Researcher: How does a nanobody grip a surface where positively charged lysines sit beside hydrophobic side chains and polar loops? The target is a leucine-rich repeat-containing protein from Sulfurovum: MHKQALEKIALCKKKKLTYLDLSGLGLTEVPSELAALIWLETLSLSDNHISDITPLSSLKKLHKLSLSHNRISDLSPLSSHAKMKFLFIQENHITNITPLHHLTALKKVVAHNNHIQDVTSLTSQQNLVYLDLKDNPIQDVNILNTFSNLLVIKI

The starting nanobody is: EVQLVESGGGLVQPGGSLRLSCAASDYTQNLNDVGWYRQAPGKGREFVAAIIDAFDTFYADSVKGRFTISRDNSKNTVYLQMNSLRAEDTAVYYCAARLPNSLNQLYWGQGTQVTVSS

The two are predicted to dock like this:
């Protein structure tokens, strides 16, 4: 599984691909070699057993990222990914989404099946039109009325 | 002031088709993020379909496989193609859009009636 991920990373690096799919490889950690792929625009790490996403902090060109179905709780490595438009973080152990506060390019966030209670960090996102928060213990559902620019909201 | 204008509604028999259009009155406003909603008499407004970033599409379960949302970049118009229409699809259909110069709010059209009746 880890060897297969390294082979995909090496090919991505050799050909300078902007898309990389490392989903479903049984990964328990993000390979450190991934941090060198600073040109990446689309990355999937879905369906693994990852908890530490620190190696992603260097991937500042990401505009689409899937981390779904992992063991992630700390989103702080994503706090400066200013180009992020599509973020899939569903089915993790996330409680705190304040790292997303400055990601003003976000248009779609899928975050169902986590432990999120407070979504105030997203209320001023001018580009956000799709938000899926189903199966989270949202503390104040009345805050959702402040998302007047969403085309799609799931709670 | 920008207005959204729906068109293409009407009376159709069950199993028939209609194509709804949504356009902005100010053609300089790009319709990249658009949703379609419907409201039947005595019911709340419900989501039907959306197109996001001009290409990413979403559908309510009740319309999947029957309705298709699309955008024509050359005409800056969003369409809702409605096939295999059923009596339960009878409603006023509204488009809503996030516009580039908006004050962080959706703009809504006035609606177009769709009636499915034998």
């Amino acid at each position: 599984m880890h060897k297969q991920a390294l082979e995909k990373i090496a090919l991505c690096k050799k050909k300078k691909l902007t898309y990389l799919d490392l989903s479903g490889l049984g990964l328990t950690e993000v390979p450190s070699e991934l941090a060198a792929l600073i040109w990446l625009e689309t990355l999937s790490l879905s369906d693994n057993h990852i908890s530490d996403i620190t190696p992603l902090s260097s991937l500042k060109k990401l505009h689409k990222l899937s981390l779904s179905h992992n063991r992630i709780s700390d989103l702080s490595p994503l706090s400066s990914h200013a180009k992020m438009k599509f973020l899939f973080i569903q089915e993790n152990h996330i409680t705190n989404i304040t790292p997303l506060h400055h990601l003003t390019a976000l248009k779609k966030v899928v975050a169902h099946n986590n432990h999120i209670q407070d979504v105030t960090s997203l209320t001023s996102q001018q580009n956000l039109v799709y938000l899926d928060l189903k199966d989270n213990p949202i503390q104040d559902v009345n805050i959702l009325n402040t998302f007047s620019n969403l085309l799609v909201i799931k709670i | 002031e920008v207005q959204l204008v729906e068109s293409g509604g009407g009376l159709v028999q069950p199993g028939g088709s209609l194509r709804l259009s949504c356009a902005a009155s100010d053609y300089t406003q790009n319709l990249n993020d658009v949703g379609w909603y419907r409201q039947a008499p005595g019911k709340g407004r419900e989501f039907v379909a959306a197109i996001i970033d001009a290409f990413d599409t979403f559908y309510a379960d009740s319309v999947k496989g029957r309705f298709t949302i699309s955008r024509d970049n050359s005409k800056n118009t969003v369409y809702l193609q409605m096939n295999s229409l059923r009596a339960e699809d009878t409603a006023v259909y509204y488009c809503a859009a996030r516009l580039p110069n908006s004050l962080n709010q959706l703009y809504w059209g006035q609606g177009t009636q769709v009636t499915v009746s034998s």

Modeller: All structures and binding effects here come from computation, with nothing measured experimentally. Numbering runs sequentially along each chain, without an antibody scheme, and every change is in the binder.

Researcher: What do R98N and N104R do in CDR3?

Modeller: R98 hydrogen-bonds to the target's Q126 backbone and contacts V129 and N149, while N104 touches Q126 and bonds to N149. With both changes, predicted binding is greatly improved, making this the running best. N98 keeps the backbone bond, and R104 bonds to the backbones of target T123 and T146. Arginine's reach may help, though neither change is tested alone.

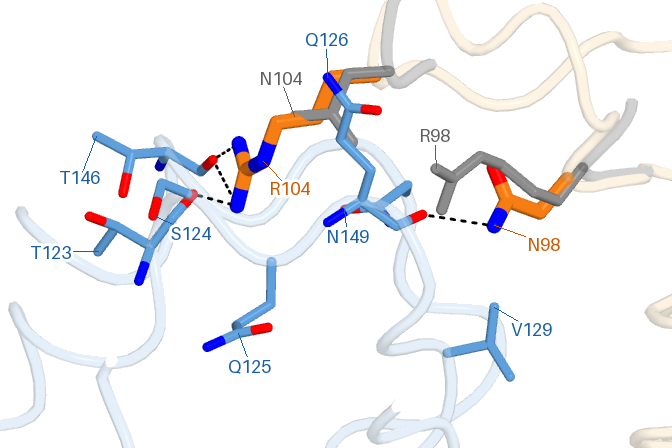
R98N and N104R near target T123, Q126 and T146, with old side chains gray, new ones orange and target residues blue. Dashes in these pictures mark polar contacts in a single prediction; some don't hold up in repeat predictions, and the text doesn't count them.

Researcher: Building on that, what about N98S and L106W?

Modeller: N98 meets target Q126 and V129, and L106, also in CDR3, lies against target N149 and L151. This design is expected to be a much weaker binder. No reliable pose emerges, so crowding by tryptophan is only a guess.

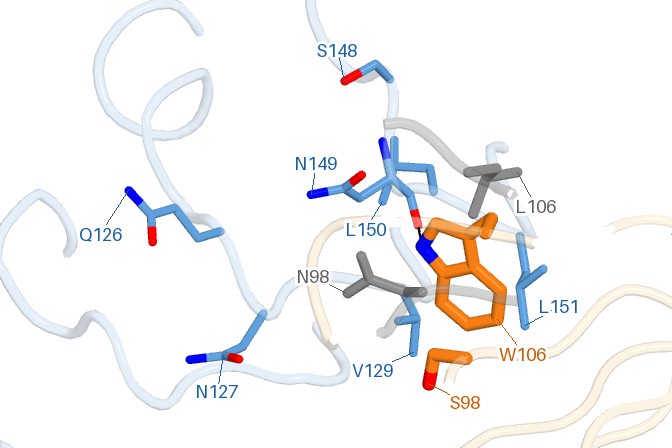
N98S and L106W near target Q126, N149 and L151.

Researcher: And D33Y with N98I?

Modeller: D33 in CDR1 forms a salt bridge with target K107, and N98 bonds to the target's Q126 backbone. Predicted binding is sharply reduced. The complex cannot be modelled confidently, but neither replacement can reproduce those polar interactions, which may be the cost.

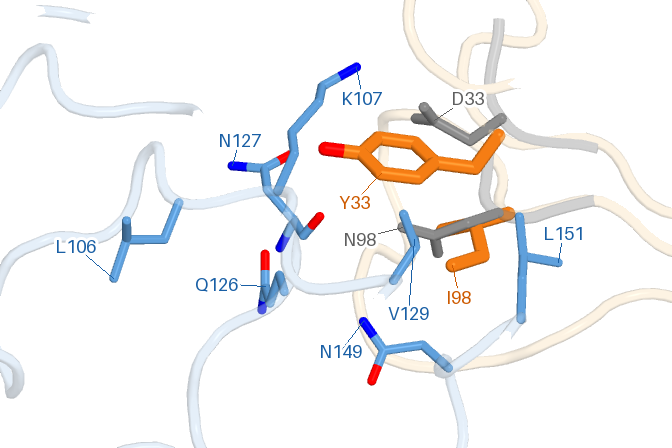
D33Y and N98I laid onto the earlier pose, near target K107, Q126 and V129.

Researcher: What happens with V34I and G35R in CDR1?

Modeller: Both original residues only graze target L151. The result is expected to be a far weaker binder. I34 makes no lasting contact, while R35 touches L151 and bonds to the target's N149 backbone. The pose shifts, and framework Y37 loses its bond to the L151 backbone, suggesting that arginine needs more room than this position offers.

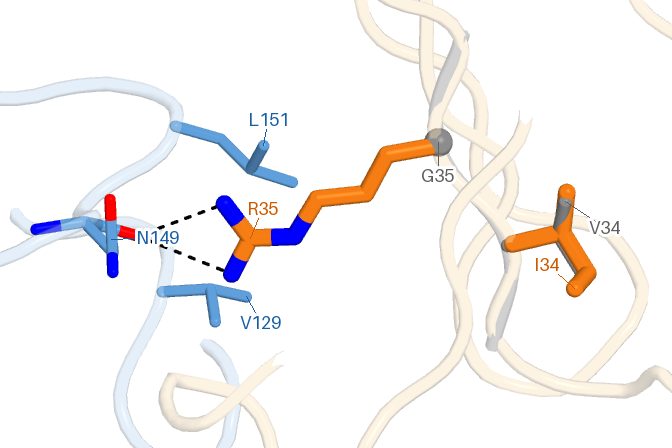
V34I and G35R near target N149 and L151, with the old binder laid onto the new pose.

Researcher: How about G35V with F58L?

Modeller: G35 sits just beside target L151, and F58 in CDR2 rests against target Y130, V152 and K154. Predicted binding is greatly reduced, with no dependable pose. Bulk at position 35 may again be responsible, although F58L could contribute.

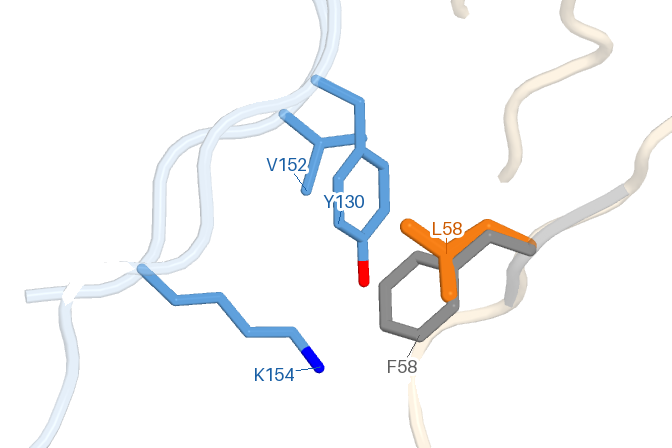
F58L laid onto the earlier pose, near target Y130, V152 and K154.

Researcher: What of D53S and L106M?

Modeller: D53 in CDR2 pairs with both K85 and K107 on the target, while L106 contacts N149 and L151. A much weaker binder is expected. Its placement is uncertain, but removing a charge that serves two lysines is a plausible cause.

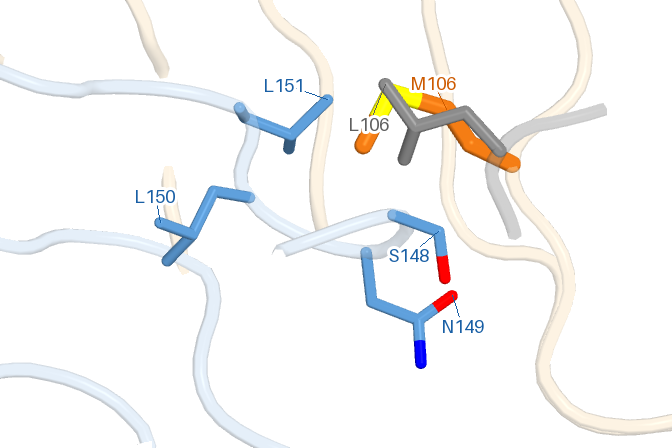
L106M beside target S148, N149 and L151.

Researcher: Suppose the changes are F58D and L103N?

Modeller: F58 touches target Y130, V152 and K154, whereas L103 in CDR3 has no consistent partner. Predicted binding is improved, and this becomes the running best. D58 hydrogen-bonds to Y130 and forms a salt bridge with K154, while N103 stays unengaged. Aspartate probably suits that hydroxyl and amine better than phenylalanine does, even though binder N98 and L106 each lose a bond to the target backbone.

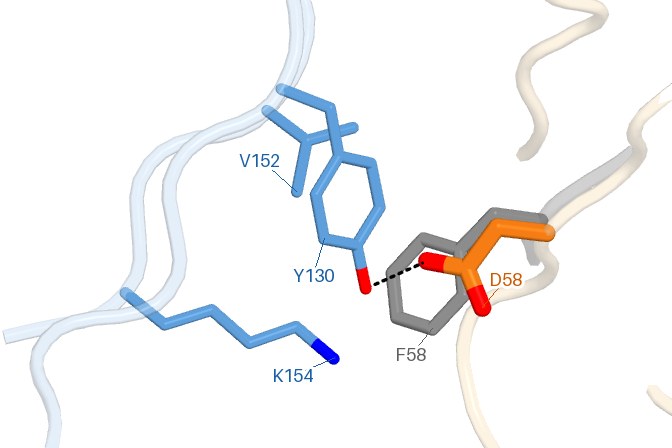
F58D beside target Y130, V152 and K154.

Researcher: From there, what do D33P and F55V give?

Modeller: D33 pairs with target K107, and F55 in CDR2 leans on target F86. Predicted binding is heavily reduced. P33 touches target V129 and L151 but offers no charge, V55 has no stable contact, and binder D53 loses its bridge to K85. The lost charge pairs may explain it, perhaps with strain from proline.

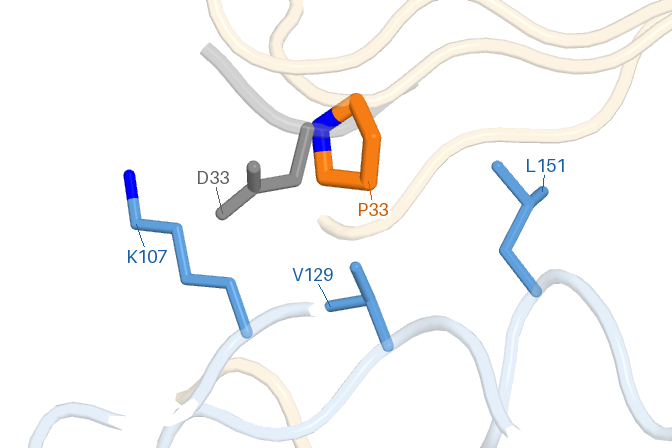
D33P near target K107, V129 and L151.

Researcher: And A96W with N98T?

Modeller: A96 in CDR3 only brushes target L151, and N98 now just contacts target V129. This is expected to be a far weaker binder. With no trustworthy pose, contacts cannot explain why, though tryptophan may be too large here.

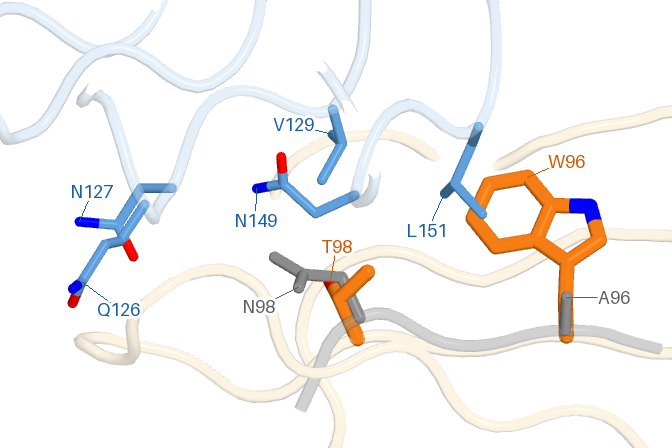
A96W and N98T laid onto the earlier pose, near target V129, N149 and L151.

Researcher: What if F55V comes with N98R?

Modeller: F55 touches target F86, and N98 touches target V129. The design is expected to be a stronger binder and takes over as the running best. V55 loses its contact, but the restored R98 bonds to the backbones of target Q126, L128 and N149, and binder D56 gains contact with target K108. Arginine's several hydrogen-bond donors seem well matched to these loops, which suggests that the earlier gain owed more to N104R than to R98N.

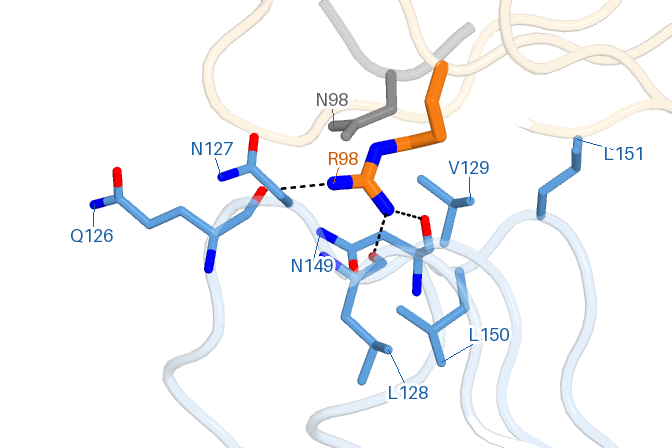
N98R among target Q126, L128, V129 and N149.

Researcher: How do D53P and R104Y fare on that background?

Modeller: D53 bridges target K85 and K107. R104 now rests on target Q126 and bonds to N149 through its own backbone. Predicted binding is greatly reduced, and no convincing pose is found. Losing the D53 charge is again a suspect, but tyrosine's part cannot be separated.

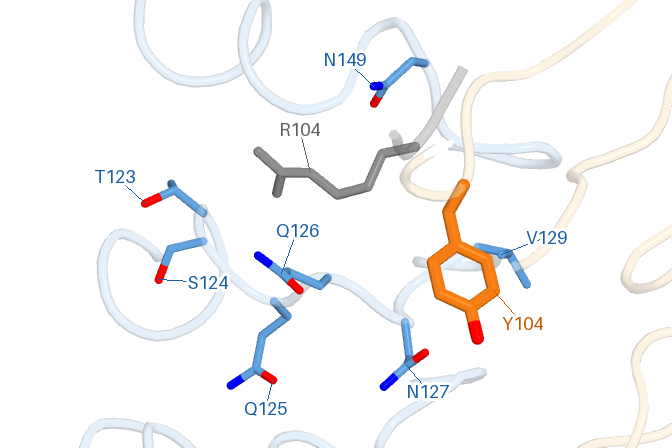
R104Y laid onto the earlier pose, near target S124, Q126 and N149.

Researcher: What about R98D and L106F?

Modeller: R98 bonds to the target's loop backbones, and L106 lies against target N149 and L151. The pair is expected to make a much weaker binder. F106 adds contact with target L150, but D98 has no steady partner. A carboxylate cannot donate hydrogen bonds to backbone carbonyls, which probably matters here.

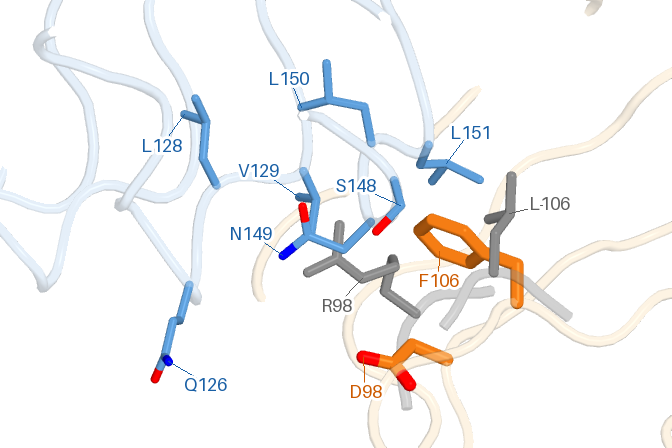
R98D and L106F near target Q126, L128, N149 and L151.

Researcher: And A96G with R104K?

Modeller: A96 skims target L151, while R104 meets target Q126 and N149. Predicted binding is essentially unchanged, so the running best stays. G96 still skims L151, and K104 keeps the Q126 contact and bonds to target N127. Another long, positive side chain apparently serves about as well.

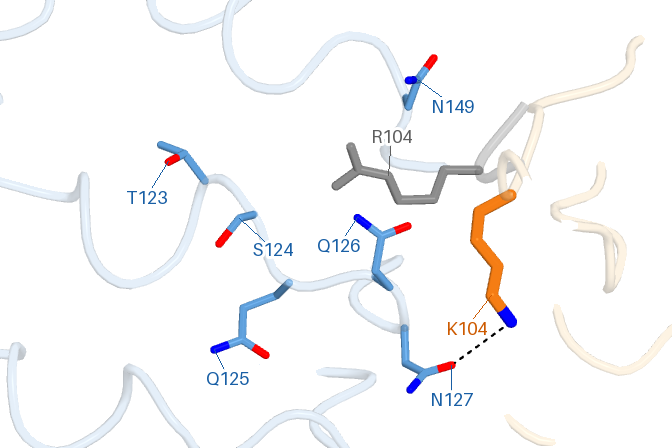
R104K near target Q126, N127 and N149.

Researcher: What does L106F do alongside D33S?

Modeller: L106 contacts target N149 and L151, and D33 has its salt bridge to target K107. Predicted binding is strongly reduced. F106 again reaches target L150, while S33 makes only glancing contacts. The missing bridge is a likely cause, but phenylalanine appears in two poor designs and may share the blame.

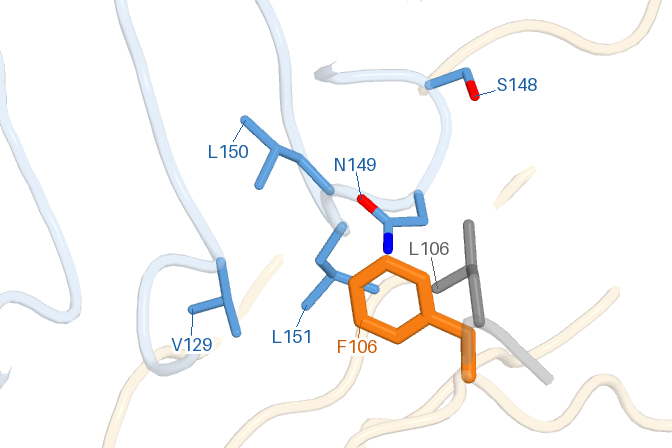
L106F beside target N149, L150 and L151.

Researcher: How about V34F and L106V?

Modeller: V34 scarcely reaches target L151, and L106 sits against both N149 and L151. These changes leave predicted binding about unchanged and are not kept. V106 holds the same partners, and F34 remains marginal. A smaller aliphatic group seems sufficient at 106, and side chain 34 probably points away from the target.

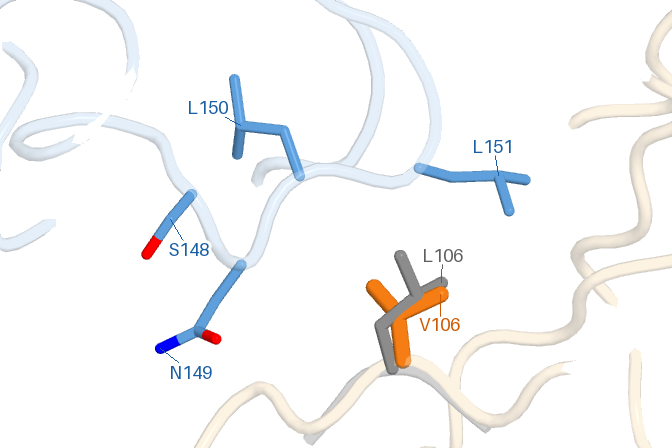
L106V beside target N149 and L151.

Researcher: What follows from D53L and D56L in CDR2?

Modeller: D53 pairs with target K85 and K107, D56 pairs with K108, and both touch F86. A far weaker binder is expected. Both leucines still contact F86, but the salt bridges are gone. Hydrophobic contact apparently cannot replace charge pairing among these lysines.

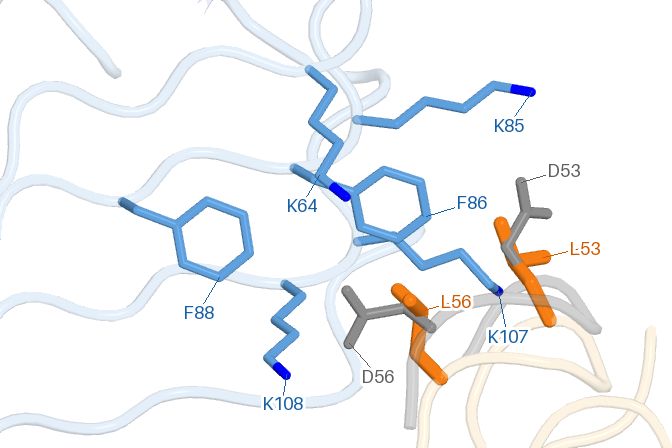
D53L and D56L near target K85, F86, K107 and K108.

Researcher: And D33E with I51L?

Modeller: D33 engages target K107 and V129, while I51 in CDR2 hardly meets target L151. Predicted binding is roughly unchanged, and the running best stands. E33 preserves the bridge and the V129 contact, and L51 stays peripheral. At 33, charge seems to matter more than length.

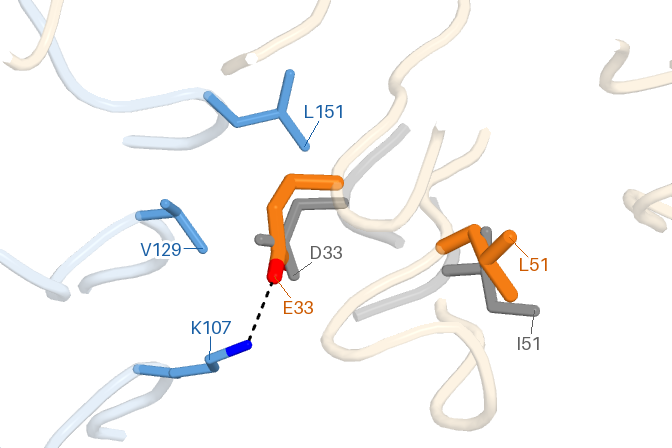
D33E and I51L near target K107, V129 and L151.

Researcher: What about D53E and R98H?

Modeller: D53 bridges target K85 and K107, and R98 bonds to the backbones of target Q126, L128 and N149. Predicted binding is reduced. E53 keeps both bridges, though it no longer nestles against K107, and H98 retains only its contact with target V129. Histidine's shorter reach is the likelier cause.

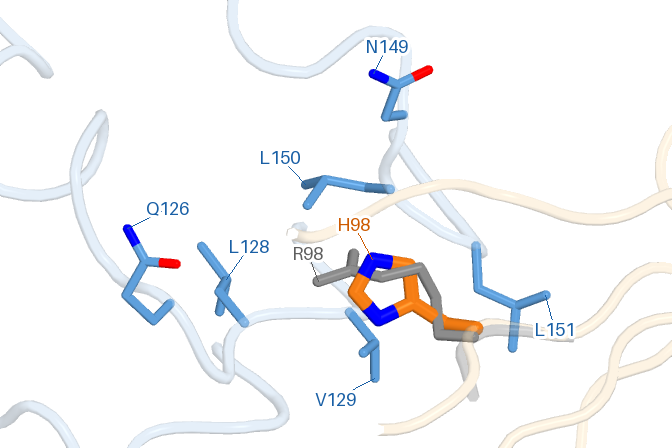
R98H near target Q126, L128, V129 and N149.

Researcher: Which design is best overall?

Modeller: The one carrying F55V, F58D, L103N and N104R, with position 98 back to arginine. It has a confidently modelled interface and is expected to be a much stronger binder than the start: EVQLVESGGGLVQPGGSLRLSCAASDYTQNLNDVGWYRQAPGKGREFVAAIIDAVDTDYADSVKGRFTISRDNSKNTVYLQMNSLRAEDTAVYYCAARLPNSNRQLYWGQGTQVTVSS

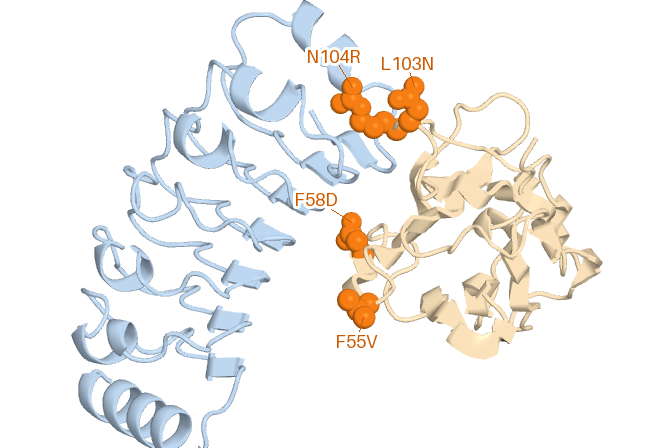
The final complex, with the target pale blue, the binder pale orange and side chains that differ from the start as orange spheres.

Researcher: So what does this target want from a binder?

Modeller: The predictions favor acidic side chains facing its lysines: binder position 33 for K107, 53 for K85 and K107, 56 for K108, and 58 for K154 and neighboring Y130. They favor arginine at 98 to bond with the loop backbones, arginine or lysine at 104, and leucine or valine at 106 against target L151. Binder Y37 adds a backbone hydrogen bond, while F47 and I52 cover hydrophobic surface.

They disfavor removing the charge at 33 or 53, placing an acid at 98, enlarging G35, and putting large aromatics at 96 or 106. Because the changes come in pairs, each of these preferences remains an inference.